Designing a helical minibinder against ribosomal protein bL9

An arginine projects from a helix at this site on Corynebacterium large ribosomal subunit protein bL9, offering a charged tip for pairing and a long stem for packing. Nearby lie a strand bearing adjacent valines and a loop threonine.

Target sequence: MKLILTAAVDNLGVEGDIVEVKPGYGRNYLLPRGLAVVATKGSQKHAEELIRARQSKLVRDRDHARELKEQLDALEGVSITVKTSEKGKLFGSVMASDVAKAIAEANGPTVDSSMIKLDKGHVKTTGSFSAPVVLASDIEAVVNFEVVASNAK

Starting binder, 82 residues: SDEEEDARFEEFLEALGFEEASEFLSFPEIIEISRLIARAFDVMLEGGLEAGLAEFQALLDADPELKRIWERAREEARRAAQ

Backbone model:
Amino acid sequence: MKLILTAAVDNLGVEGDIVEVKPGYGRNYLLPRGLAVVATKGSQKHAEELIRARQSKLVRDRDHARELKEQLDALEGVSITVKTSEKGKLFGSVMASDVAKAIAEANGPTVDSSMIKLDKGHVKTTGSFSAPVVLASDIEAVVNFEVVASNAK
Amino acid sequence: SDEEEDARFEEFLEALGFEEASEFLSFPEIIEISRLIARAFDVMLEGGLEAGLAEFQALLDADPELKRIWERAREEARRAAQ
Repeated sequence: MKLILTAAVDNLGVEGDIVEVKPGYGRNYLLPRGLAVVATKGSQKHAEELIRARQSKLVRDRDHARELKEQLDALEGVSITVKTSEKGKLFGSVMASDVAKAIAEANGPTVDSSMIKLDKGHVKTTGSFSAPVVLASDIEAVVNFEVVASNAK
Repeated sequence: SDEEEDARFEEFLEALGFEEASEFLSFPEIIEISRLIARAFDVMLEGGLEAGLAEFQALLDADPELKRIWERAREEARRAAQ
């Protein structure tokens, strides 16, 4: 029996998947509970459109993420100016938003600060640092940046 | 047997004209009609095709909005077959 899932079903598939099941399972479990519909030309057309749209979105998102990774990995001139004590310690902390702003100022791509993984207290002095930028579940860039003192001449 | 039940189910779908009508239903509407079909099929297995068709009609009659949707889809399917 050929059905189309309307919800995720463990060990069978996800919404929109076309599945073949034993007739008793389809008729006595999946259909009555609204977990699937009978596969017809009409319902198959809907499922194919949903699957195609999902797959196209995933490809576009991943291709864009790879492009951003290449740009960020190669980006230079990212600097953050901070105020320091006389001993070179920061008076505050460098935040992911500061790194995102510095990327844009260096003619880099626009990235959301939520994508930048910068632990609290990671940057405590001036110098050269790097931070991971998570662009997709399996695509991660590394941005290199300099932290420089504003009271340097 | 599973083969017999499958053949009876296909017979039921064919008698309803579901294949053709489904092209004129939205996906949420196909979900609702598929649920009604499964319920009515239990009656078809016990009492035969006419009993199953009568049960399907009774389930539609209890849901005037879904009945209107189904009847429109069947009318559209009939026109498309000309």

All structures and shifts in binding described here are computed, not measured.

At the start, binder E5 and D6, in helix 1, form salt bridges with that arginine, target R27. Binder helix 2 meets target T40, and helix 3 crosses target V37, L31 and P32. Each variant changes the best binder so far, the incumbent, and is compared with it.

1. E5L+R35Q is predicted to outperform the starting design and becomes the incumbent. Binder L5 gives up the salt bridge to target R27 and rests against P23. In helix 3, Q35 keeps contact with target G34 and adds a hydrogen bond to the P32 backbone, while binder L45 reaches target R27. These gains may offset the lost charge pair, but neither change is isolated.

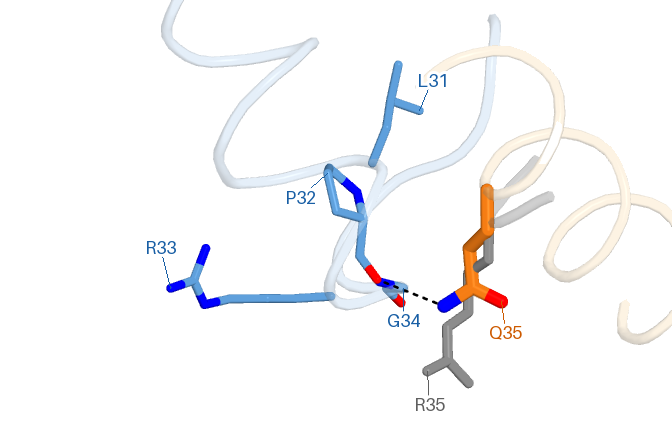
R35Q near target L31, P32 and G34, with the old side chain gray, the new one orange and target residues blue. The close-ups each come from a single predicted structure, whose polar contacts are dashed; only those that persist from model to model count as bonds in the text.

2. L5E+F9H+I37L seems to enhance modelled affinity and is carried forward. Binder E5 recovers its salt bridge to target R27 while still touching P23. Further along helix 1, H9 keeps the phenylalanine's contact with target M1 but loses V38, which binder L37 now grazes from helix 3. Having both the charge pair and Q35 may explain the gain.

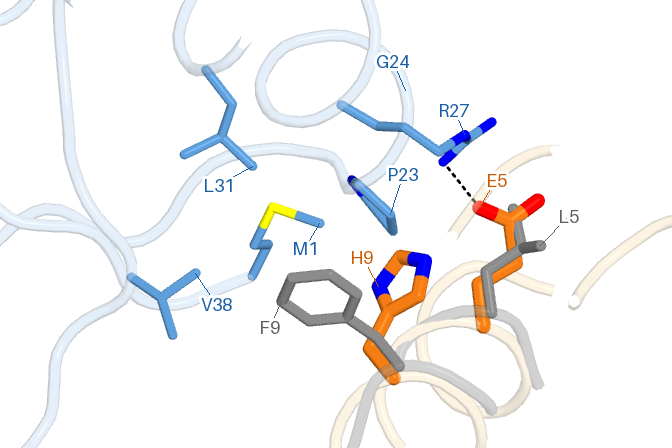
F9H and L5E near target M1, P23, R27 and V38.

3. With E23V+Q35A in place, the binder is expected to bind less well, and the incumbent stays. Position 23, in helix 2, only skims target K41 and G42 with either side chain. Alanine cannot make glutamine's hydrogen bond to the target P32 backbone, which looks the likelier cost.

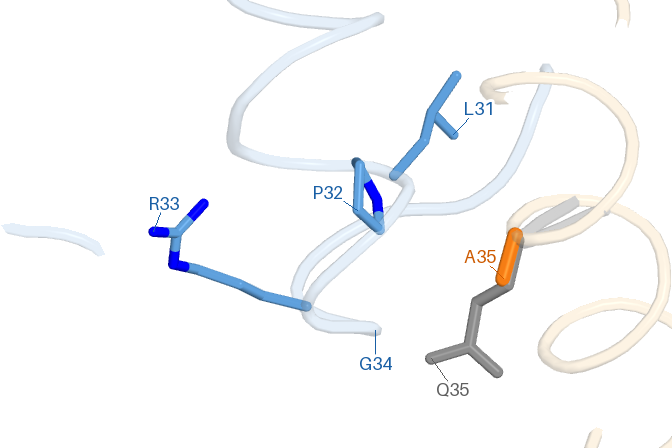
Q35A beside target L31, P32 and G34.

4. S22A+L45Y falls far below the incumbent in the prediction. In helix 2, alanine lacks the hydroxyl that bonded to target T40. In helix 3, tyrosine only brushes target R27, where leucine sat against it. Either loss could matter.

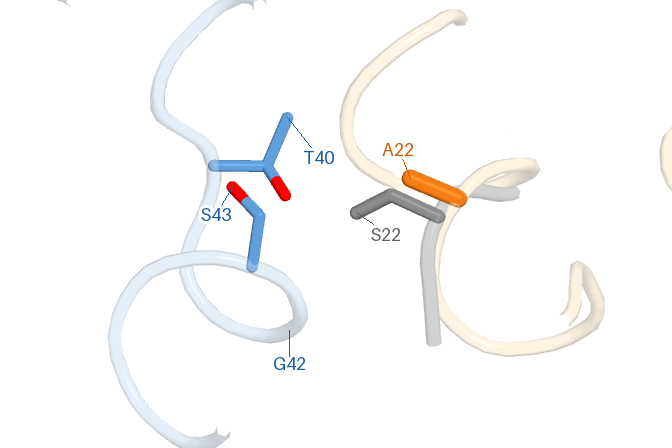
S22A beside target T40, G42 and S43.

5. E5F+D6A+D42L seems to diminish computed affinity sharply. In the incumbent, E5 and D42 pair with target R27, and D6 bonds to the target M1 backbone. The variant cannot be placed reliably, so its contacts are unknown, but stripping these carboxylates together probably removes too much polar anchoring.

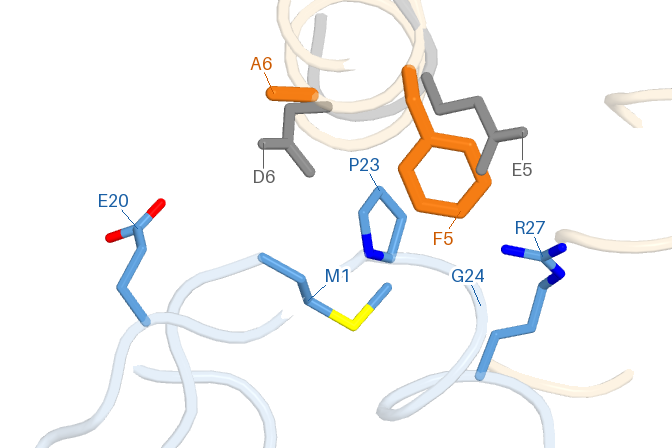
E5F and D6A, laid onto the earlier design's pose, near target M1, E20, P23 and R27.

6. With S34D+F41Q in helix 3, the binder plausibly binds worse, as modelled. D34 preserves serine's hydrogen bond to the target V38 backbone and touches more of its surroundings. Q41 stays against target R27 but loses the ring's contact with M1. The cost may lie in that loss, or in putting a charge among hydrophobic side chains.

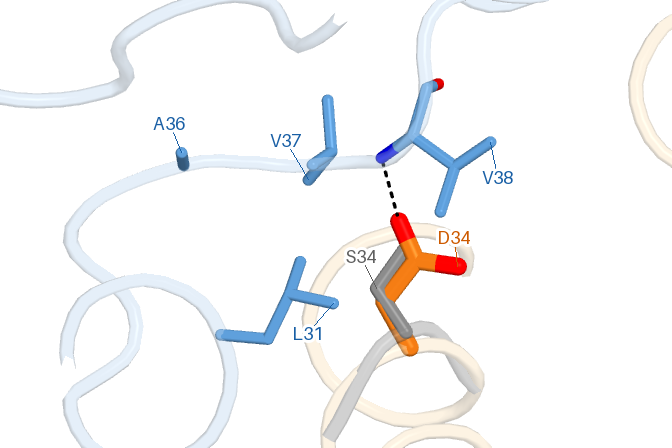
S34D beside target L31, V37 and V38.

7. E23T+Q35M+L45K is predicted to underperform the incumbent. Binder T23 remains peripheral, and M35 touches target G34 but cannot supply the bond to P32. K45 leaves target R27, perhaps through charge repulsion, and binder D6 loses its bond to target M1. These effects cannot be separated.

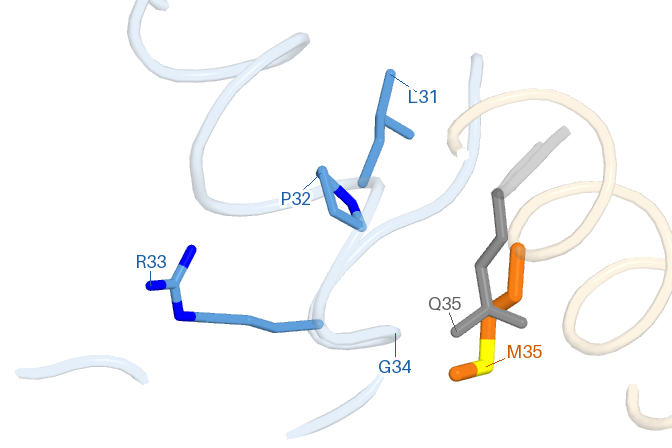
Q35M beside target P32 and G34.

8. D42T seems to raise predicted affinity and is kept. This helix 3 aspartate formed a salt bridge with target R27, whereas threonine merely grazes R27 and N28. Binder D6 gains contact with target P23, but the contacts do not readily explain the improvement. Possibly, with binder E5 already paired to the arginine, another carboxylate costs more to desolvate than it returns.

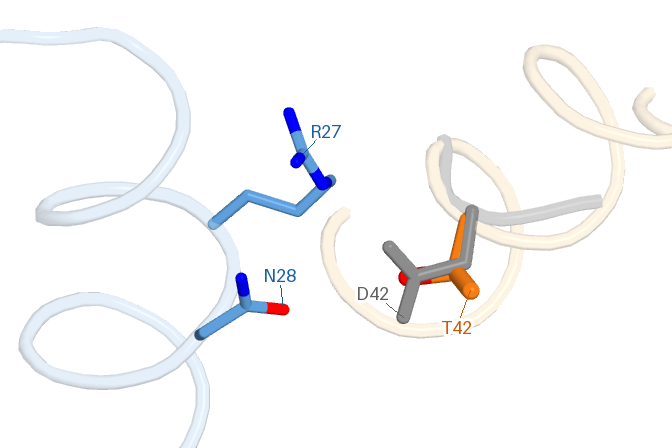
D42T beside target R27 and N28.

9. With D2Y in place, the binder is expected to bind about as well, so D2 stays. Near the start of helix 1, tyrosine keeps the contact with target P23 and extends to K22. Extra contact at this edge apparently adds little.

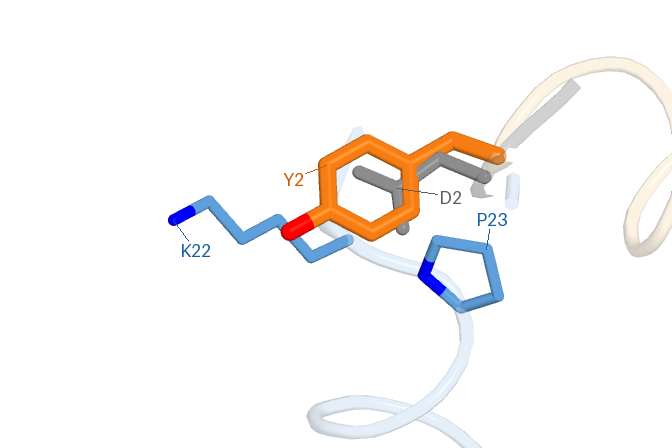
D2Y beside target K22 and P23.

10. S22M+E23D+L25E ranks below the incumbent in predicted binding. None of the new side chains stays in contact with the target. The bond from binder S22 to target T40 disappears, as does the one from the loop backbone at L25 to target H46. Binder F27 and I30 also lose contacts, suggesting that this whole corner loosens.

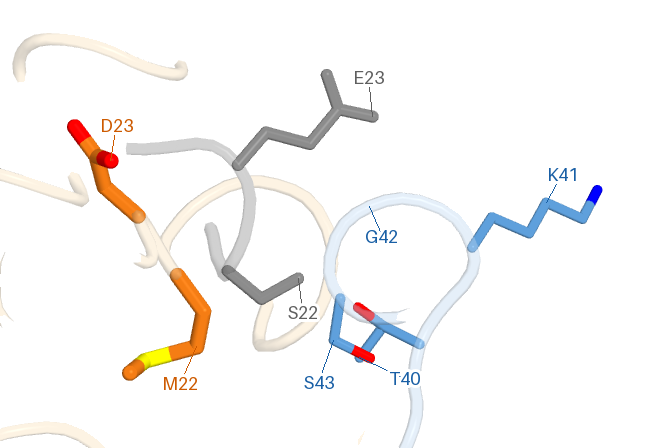
S22M and E23D near target T40, K41, G42 and S43.

11. F24H+F27L appears to improve computed affinity and becomes the incumbent. Position 24, in helix 2, makes no lasting target contact before or after. In helix 3, phenylalanine touched target T6, V37, H46 and L50, while leucine keeps only H46. The contacts do not explain the gain, and neither change can be credited alone.

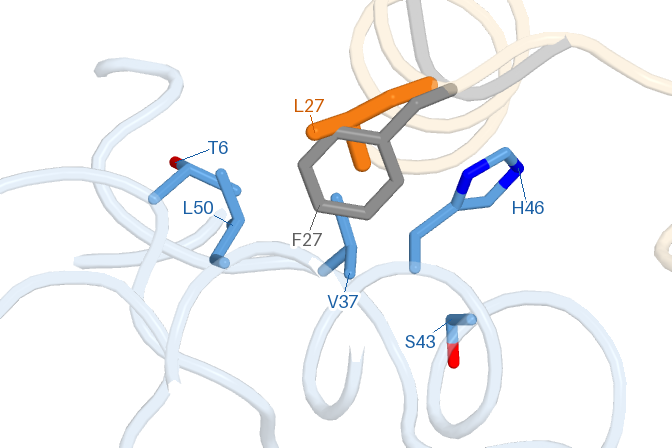
F27L near target T6, V37, H46 and L50.

12. With L13W+S34T in place, predicted binding is far weaker. In helix 1, tryptophan meets target V38 as leucine did. Binder T34 lies against target L31 and V37 but loses the bond to the V38 backbone. Binder H9 also loses a hydrogen bond it makes to target R27 in the incumbent, and binder F41 leaves target M1 and L31. Added bulk may be shifting the helices off the strand.

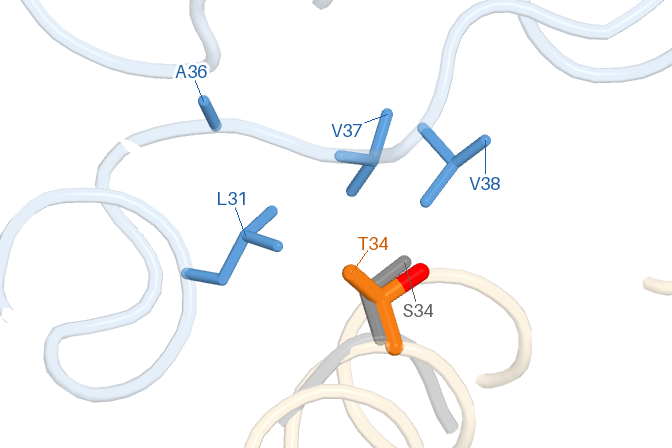
S34T beside target L31, V37 and V38.

13. E5L+F41Q is predicted to trail the incumbent by a wide margin. Binder L5 touches target R27 without a salt bridge. Binder Q41 bonds to that arginine's backbone but gives up target M1 and L31, and binder D6 loses its bond to M1. Since E5L was tolerated in variant 1 and F41Q also featured in variant 6, suspicion falls more on losing the ring.

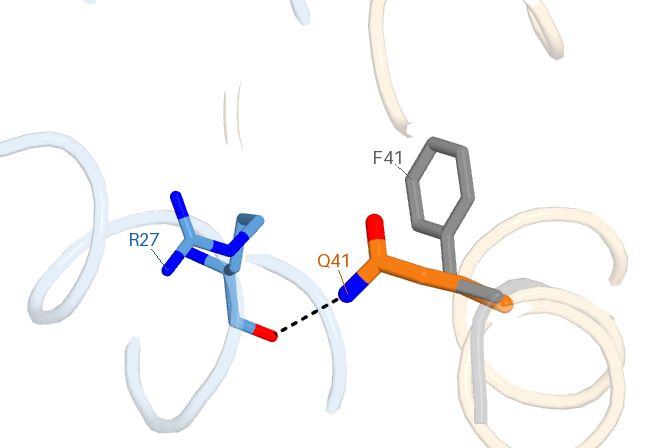
F41Q beside target R27, with the old binder laid onto the new pose.

14. H9F+L45M seems to lower modelled affinity. Binder F9 regains target V38 but cannot hydrogen-bond to R27, and M45 loses leucine's contact with that arginine. Binder F41 again leaves target M1 and L31. A poorer fit around the arginine may outweigh the recovered hydrophobic contact.

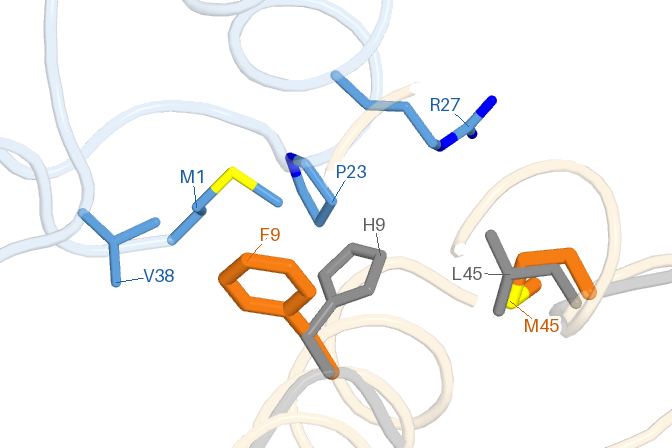
H9F and L45M near target M1, R27 and V38.

15. With D6Y+L13F+L27K in place, the binder is expected to bind far worse. The replaced residues held the target M1 backbone, V38 and H46, respectively. No trustworthy arrangement emerges for the variant, so we can only infer that disturbing such widely spaced contacts together is too much.

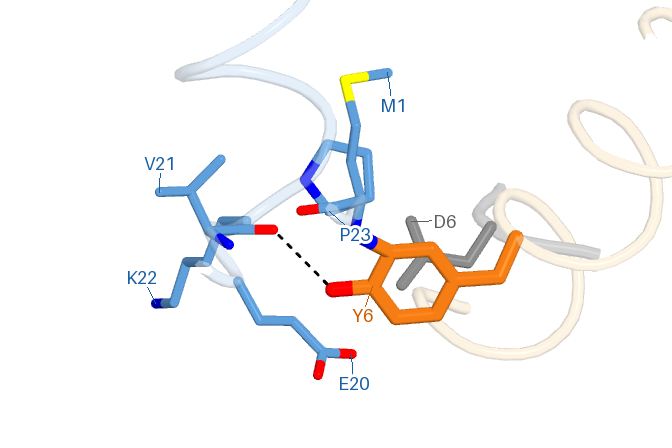
D6Y near target M1, E20 and P23.

16. S22Y+F41H substantially underperforms the incumbent in the prediction. Binder Y22 abandons target T40, bonding to the V38 backbone and reaching S43, H46 and A47, while binder L25 and L27 lose target H46. Binder H41 keeps target R27 but not M1 or L31. The tyrosine may displace its neighbours, and histidine may be too polar for the phenylalanine's seat.

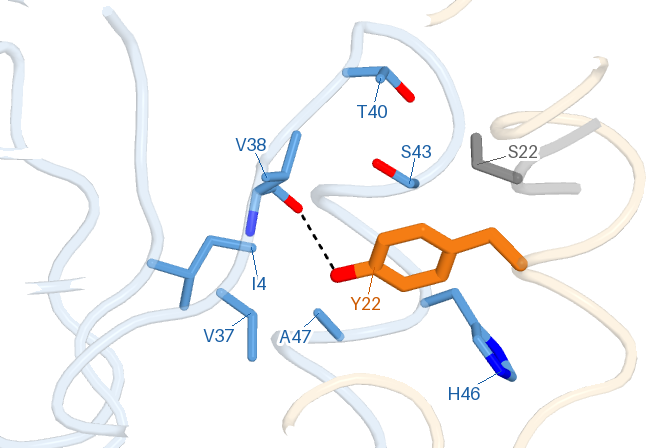
S22Y near target V38, T40, S43, H46 and A47.

The best design overall is variant 11, predicted to bind far better than the start, with a confidently modelled interface. It carries F9H+F24H+F27L+R35Q+I37L+D42T.

Final sequence: SDEEEDARHEEFLEALGFEEASEHLSLPEIIEISQLLARAFTVMLEGGLEAGLAEFQALLDADPELKRIWERAREEARRAAQ

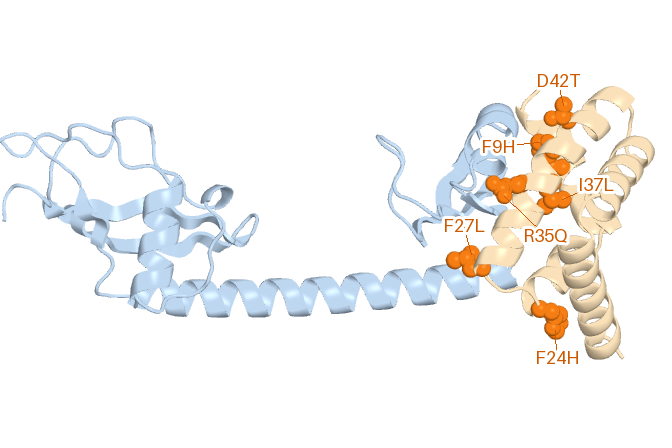
The whole final complex, with the target pale blue, the binder pale orange and side chains that differ from the start as orange spheres.

The predictions favor mixed chemistry around target R27: glutamate at binder position 5 for the salt bridge, histidine at 9 for a hydrogen bond, leucine at 45 for packing, and phenylalanine at 41, which also covers target M1 and L31. At 42 they prefer threonine to aspartate, the only gain traced to a single change.

Elsewhere they favor binder D6, S34 and Q35 bonding to the target backbone at M1, V38 and P32, and a small hydroxyl at binder 22 facing target T40. Hydrophobic binder residues L13, F18, I30 and I31 cover the target's valine strand. Although the evidence comes from combined changes, the predictions argue against extra bulk at binder 13, 22 or 34, polar replacements at 41, losing the amide at 35, and removing the acids around the arginine all at once.